Client: My target is the glycine cleavage system H protein from a Bacillota bacterium, with this sequence: MYPEELNYHKEHTWVKKEGNEALIGITKYAVEQLGEILFVEMPDEDDDIEKGEEFGVVESSKVASDLIAPISGELLEINEDVEDDPDLLSEAPYDSWIIKVKIEDEEEFESLLESKDYKAQLD

The starting binder is this nanobody: QVQLQESGGGLVQPGGSLRLSCAASGSDFSFDIMGWYRQAPGKQRELVAAIRSDGKTRYADSVKGRFTISRDNAKNTVYLQMNSLKPEDTAVYYCTAVDYSVREIYWGQGTQVTVSS

How does it sit?

Consultant: Every structure and binding effect here is computed rather than measured. Numbering runs sequentially along each chain, without an antibody scheme. The binder's Ile33, Leu47 and Ala50 meet a hydrophobic patch formed by target Leu38 and Phe39. In CDR2, Arg52, Lys56 and Arg58 pair with surrounding target acids. In CDR3, Tyr100 lies along the target from Glu59 to Ala64, while framework Tyr37 hydrogen-bonds to target Glu36.

Client: Call the best design so far the parent. Are the replacements Lys56Arg and Arg58Lys, made together, likely to strengthen binding?

Consultant: Yes, that is the prediction, and both carry forward. Position 56 trades contacts with target Phe39 and Glu83 for a salt bridge to Glu41 and a hydrogen bond to the Val40 backbone. Lys58 keeps the bridge to target Asp87, the hydrogen bond to Ile37 and the hydrophobic patch, but loses Pro86 and the Leu38 backbone. Binder Asp61 also no longer sits near the like-charged target Asp85. Neither replacement can be credited alone.

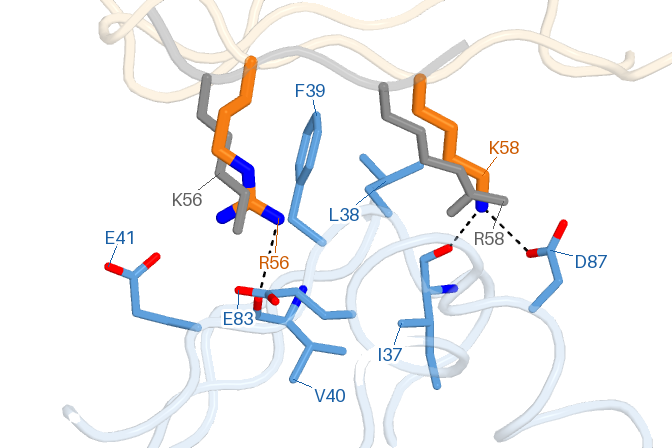
Lys56Arg and Arg58Lys near target Phe39, Glu41 and Asp87, with old side chains gray, new ones orange and target residues blue. Only one of the repeated predictions is pictured each time, with dashes for its possible hydrogen bonds; a bond that most other predictions lack is treated as absent in the text.

Client: With Arg52Tyr, would binding suffer?

Consultant: Yes, badly, by the prediction. Arg52 rests on target Phe39 and forms salt bridges with Glu41 and Glu59. Tyrosine has no charge to offer those acids, which may be why no reliable complex emerges.

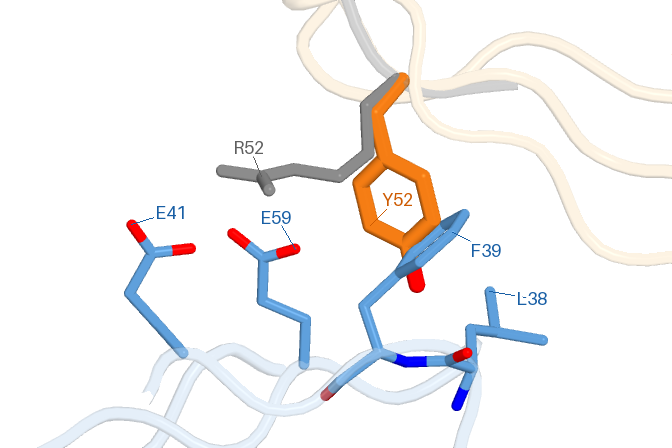
Arg52Tyr, overlaid on the parent's pose, beside target Phe39, Glu41 and Glu59.

Client: True or false: Thr57Ser changes binding very little.

Consultant: True, as modelled, so the parent stays. Either residue at this CDR2 position only grazes target Phe39, so the missing methyl probably matters little. Binder Ile33 loses contact with target Leu38 at no evident cost.

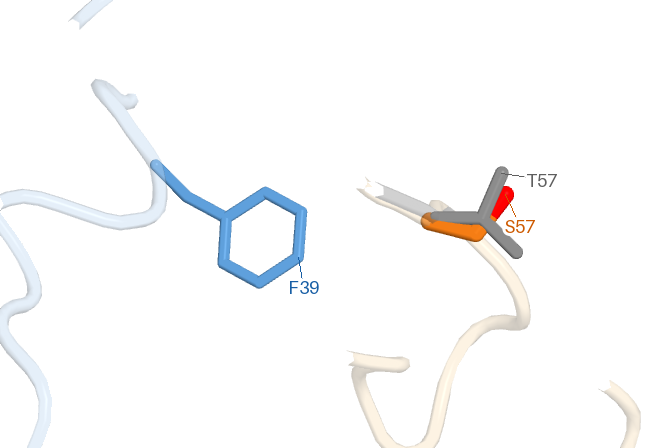
Thr57Ser beside target Phe39.

Client: Is Tyr100Ser predicted to improve on the parent?

Consultant: No, it is a large step backward. Tyrosine lies against target Glu59, Lys62, Val63 and Ala64 and hydrogen-bonds to the Ser60 backbone. Serine manages only a hydrogen bond to Glu59, and binder Arg52 loses its bridge to that acid. Serine seems too small to cover this surface.

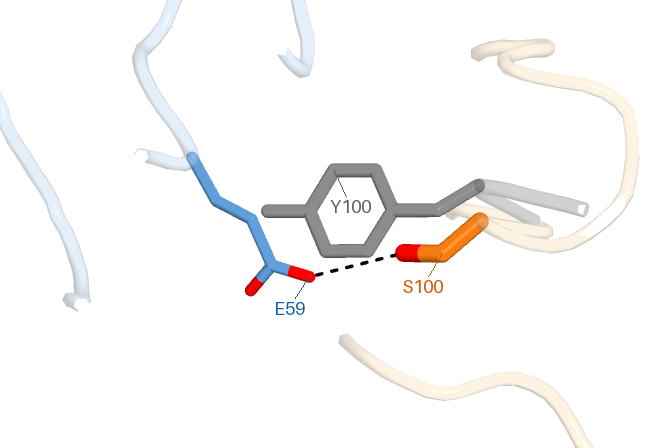
Tyr100Ser beside target Glu59, with the parent overlaid on the new pose.

Client: Does Tyr100Val bind more tightly or more loosely?

Consultant: Far more loosely, in the prediction. Valine reaches target Glu59 and Ala64 but misses Ser60, Lys62 and Val63, and binder Arg56 loses its polar contacts. Being hydrophobic is apparently insufficient without the ring's reach.

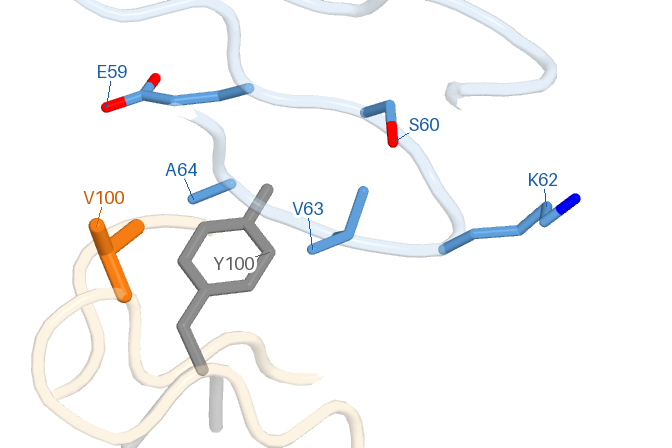
Tyr100Val with target Glu59, Ser60 and Lys62 to Ala64.

Client: Is Arg103Glu likely to strengthen binding?

Consultant: Yes, it is predicted to, and it joins the parent. By this stage Arg103, in CDR3, has no stable contact, whereas glutamate rests against target Val63. A negative charge may also suit nearby target Lys62, though no salt bridge appears.

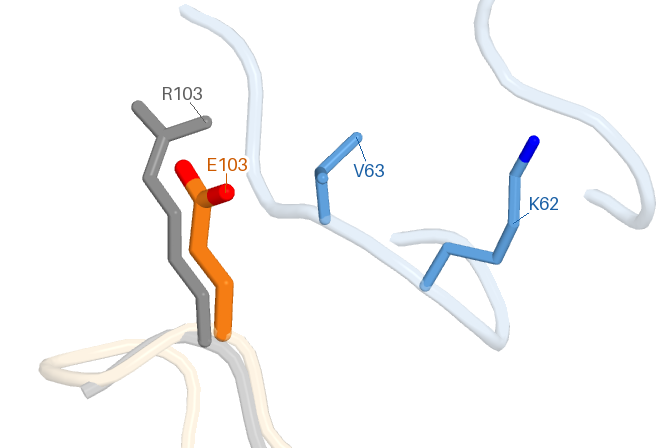
Arg103Glu beside target Lys62 and Val63.

Client: Would binding suffer with Tyr100Phe and Glu103Gly together?

Consultant: Yes, it is expected to, so the pair is dropped. Phenylalanine keeps the ring contacts but loses the hydrogen bond to target Ser60. Glycine gives up target Val63 and merely brushes Lys62. This trial alone cannot separate the two losses.

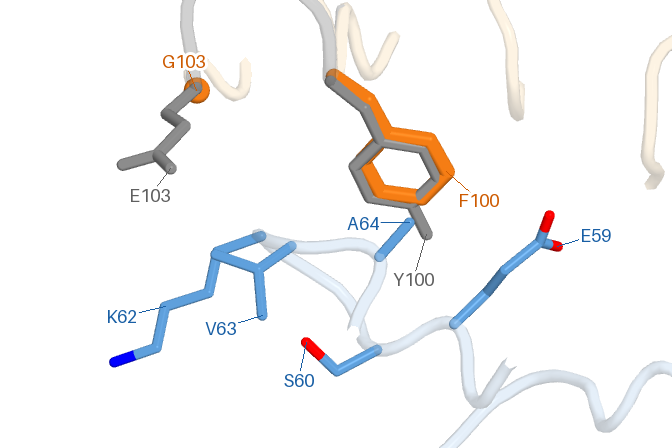
Tyr100Phe and Glu103Gly with target Ser60, Lys62 and Val63.

Client: True or false: Ile33Asn makes little difference.

Consultant: False; predicted binding deteriorates sharply. Ile33, in CDR1, covers target Leu38 and Phe39. Asparagine keeps Phe39 but leaves Leu38 and hydrogen-bonds to Glu59, while binder Tyr37 loses its bond to target Glu36. The new polar contact seems a poor trade for hydrophobic packing.

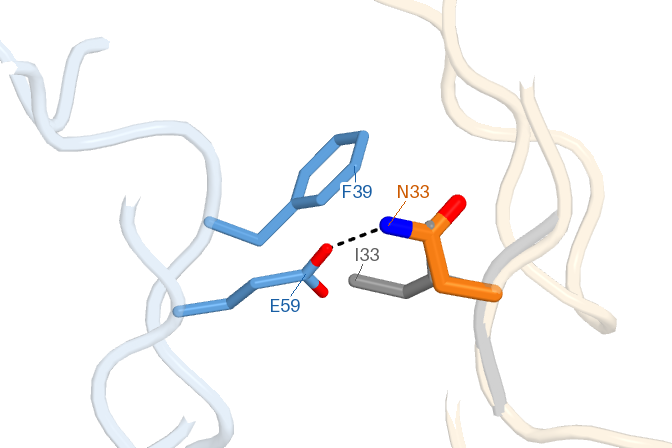
Ile33Asn beside target Phe39 and Glu59, with the parent overlaid on the new pose.

Client: Is Ile33Pro an improvement on the parent?

Consultant: No, the prediction is much worse. Proline also exchanges target Leu38 for Glu59, and the binder shifts, breaking the salt bridges from its Arg52 to Glu59 and its Arg56 to Glu41. Although nonpolar, proline probably lacks isoleucine's shape, and it constrains the backbone.

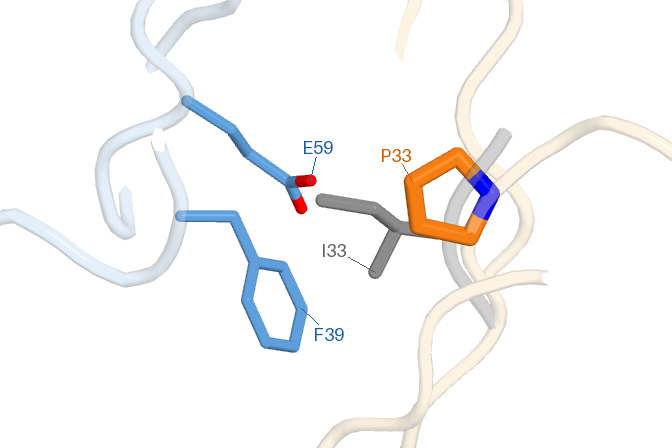
Ile33Pro beside target Phe39 and Glu59, with the parent overlaid on the new pose.

Client: Does Tyr100Phe alone bind more tightly or more loosely?

Consultant: Neither; it is predicted to bind about as well, and tyrosine stays. The ring keeps target Glu59, Lys62, Val63 and Ala64, so the lost hydrogen bond to Ser60 looks dispensable. That points to Glu103Gly as the likelier cause of the earlier pair's decline.

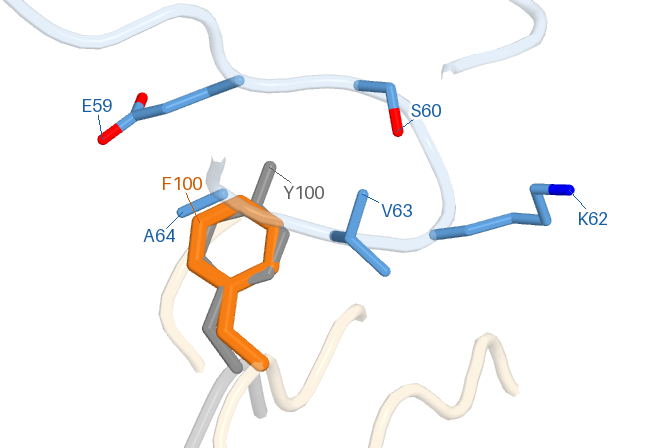
Tyr100Phe with target Glu59, Ser60 and Lys62 to Ala64.

Client: Is Ile51Val likely to strengthen binding?

Consultant: No, it is probably neutral and is not kept. Ile51, in CDR2, only skims target Phe39, and valine makes no lasting contact, so there seems little to lose. The bridge from binder Arg56 to target Glu41 also disappears without apparent harm.

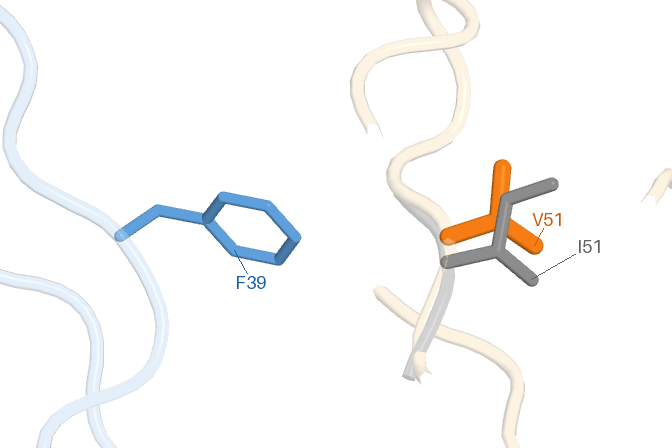
Ile51Val near target Phe39.

Client: If Arg52Trp were made, would binding suffer?

Consultant: Yes, severely, according to the prediction. No credible docked arrangement remains to inspect. Like tyrosine, tryptophan might pack against target Phe39 but cannot replace arginine's charge beside Glu41 and Glu59, and its bulk may fit poorly.

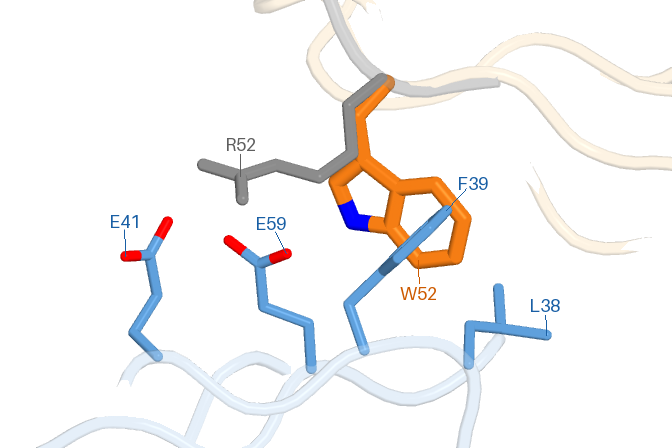
Arg52Trp, overlaid on the parent's pose, beside target Phe39, Glu41 and Glu59.

Client: True or false: Tyr100Ala barely changes binding.

Consultant: False; modelled binding falls steeply. The binder finds no dependable position on the target. A lone methyl presumably cannot span the stretch from target Glu59 to Ala64 as the ring does.

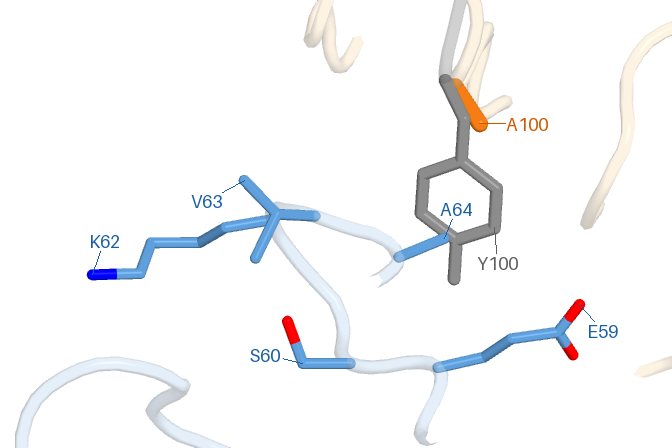
Tyr100Ala, overlaid on the parent's pose, with target Glu59, Ser60 and Lys62 to Ala64.

Client: Is Thr57Ser an improvement now that the parent carries Glu103?

Consultant: No, the two are predicted to be roughly equal, so threonine stays. Again both residues hardly meet target Phe39, and binder Ile33 slips off target Leu38. Losing that one contact therefore seems unable to explain the Ile33 results by itself.

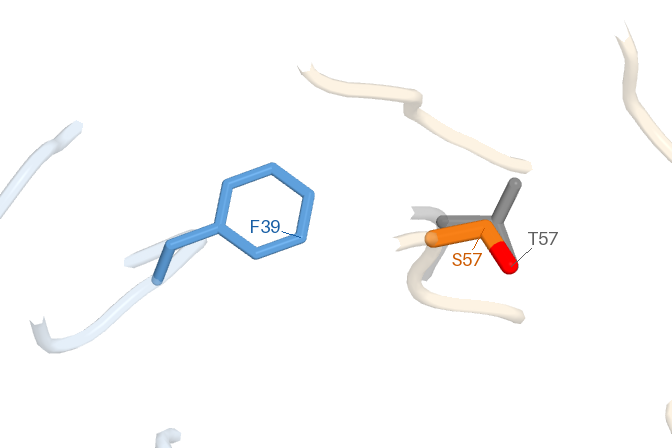
Thr57Ser next to target Phe39.

Client: Would Tyr100Pro bind more tightly or more loosely?

Consultant: Much more loosely, as computed. The ring's contacts along target Glu59 to Ala64 give way to an uncertain placement. Proline's ring is small and tied to the backbone, so it probably covers little and may distort CDR3.

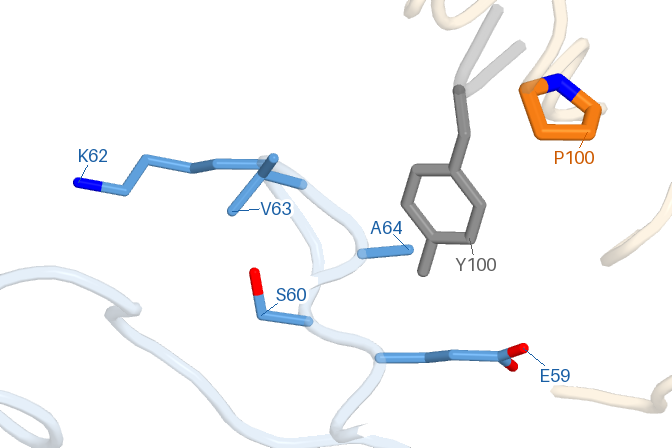
Tyr100Pro with target Glu59, Ser60 and Lys62 to Ala64.

Client: Are Ile33Met and Lys58Leu together likely to strengthen binding?

Consultant: No, they are predicted to weaken it greatly, and no trustworthy complex results. Methionine replaces a branched side chain on target Leu38 and Phe39 with a longer, flexible one. Leucine cannot make lysine's salt bridge to target Asp87 or its side-chain hydrogen bonds. Either change, or both, could be responsible.

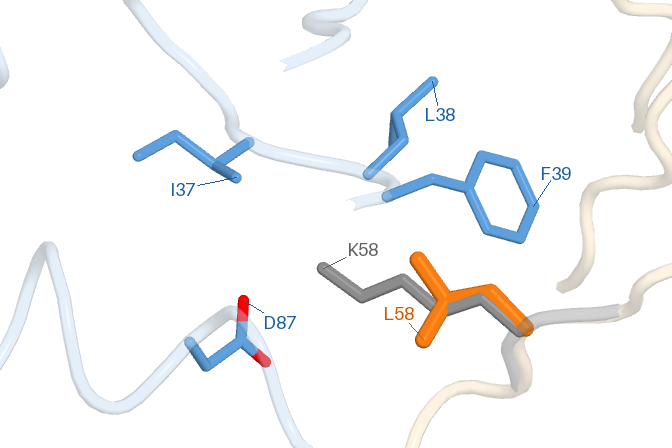
Lys58Leu, overlaid on the parent's pose, with target Ile37, Leu38, Phe39 and Asp87.

Client: Would binding suffer with Val98Ile?

Consultant: No, predicted binding improves, and the replacement is kept. Val98, in CDR3, scarcely reaches target Ser61, while isoleucine settles against it, so the extra carbon plausibly fills a gap. The gain comes despite binder Arg56 losing target Glu41 and binder Tyr100 losing target Lys62.

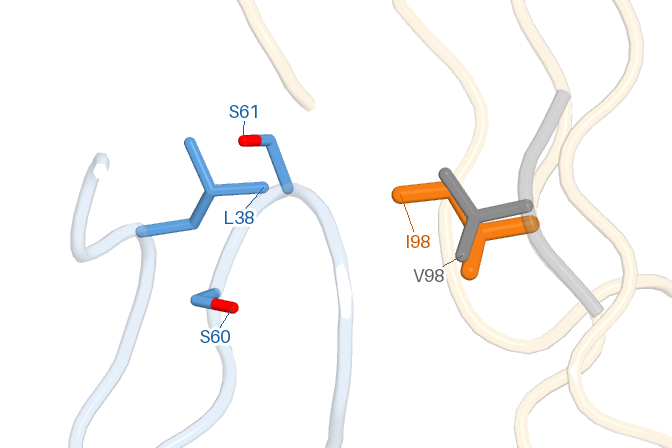
Val98Ile with target Leu38, Ser60 and Ser61.

Client: Which design is best overall?

Consultant: The one carrying Lys56Arg, Arg58Lys, Val98Ile and Arg103Glu. It has a confidently modelled interface and is predicted to bind far better than the start.

Its sequence is: QVQLQESGGGLVQPGGSLRLSCAASGSDFSFDIMGWYRQAPGKQRELVAAIRSDGRTKYADSVKGRFTISRDNAKNTVYLQMNSLKPEDTAVYYCTAIDYSVEEIYWGQGTQVTVSS

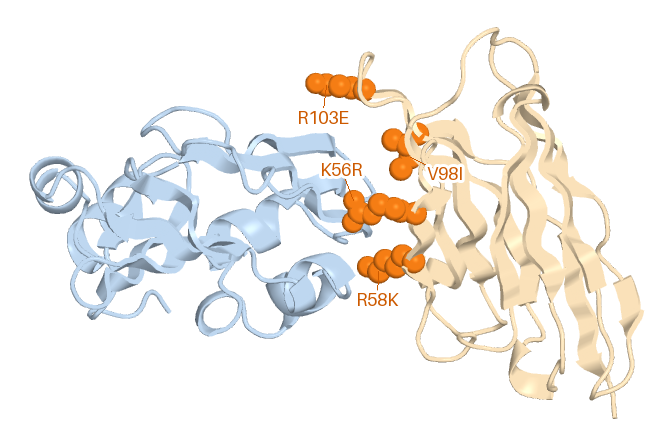
The final complex, with the target pale blue, the binder pale orange and side chains that differ from the start as orange spheres.

Client: What does this target want from a binder?

Consultant: The predictions favor hydrophobic cover for target Leu38 and Phe39, supplied by binder Ile33 and Ala50, with positive side chains alongside. Binder Arg52 pairs with target Glu59, and Lys58 with Asp87, while Arg56 bonds to the Val40 backbone. Positions 56 and 58 improve as a pair, and the bridge from Arg56 to target Glu41 looks optional.

In CDR3, they favor an aromatic ring at 100, either tyrosine or phenylalanine, and isoleucine at 98 against target Ser61. Glutamate is preferred to arginine at 103, though it has no clear contact in the final model, so the reason is uncertain. Positions 51 and 57 tolerate the conservative replacements tried.

They argue against small side chains or proline at 100, aromatics at 52, asparagine or proline at 33, and methionine at 33 combined with leucine at 58.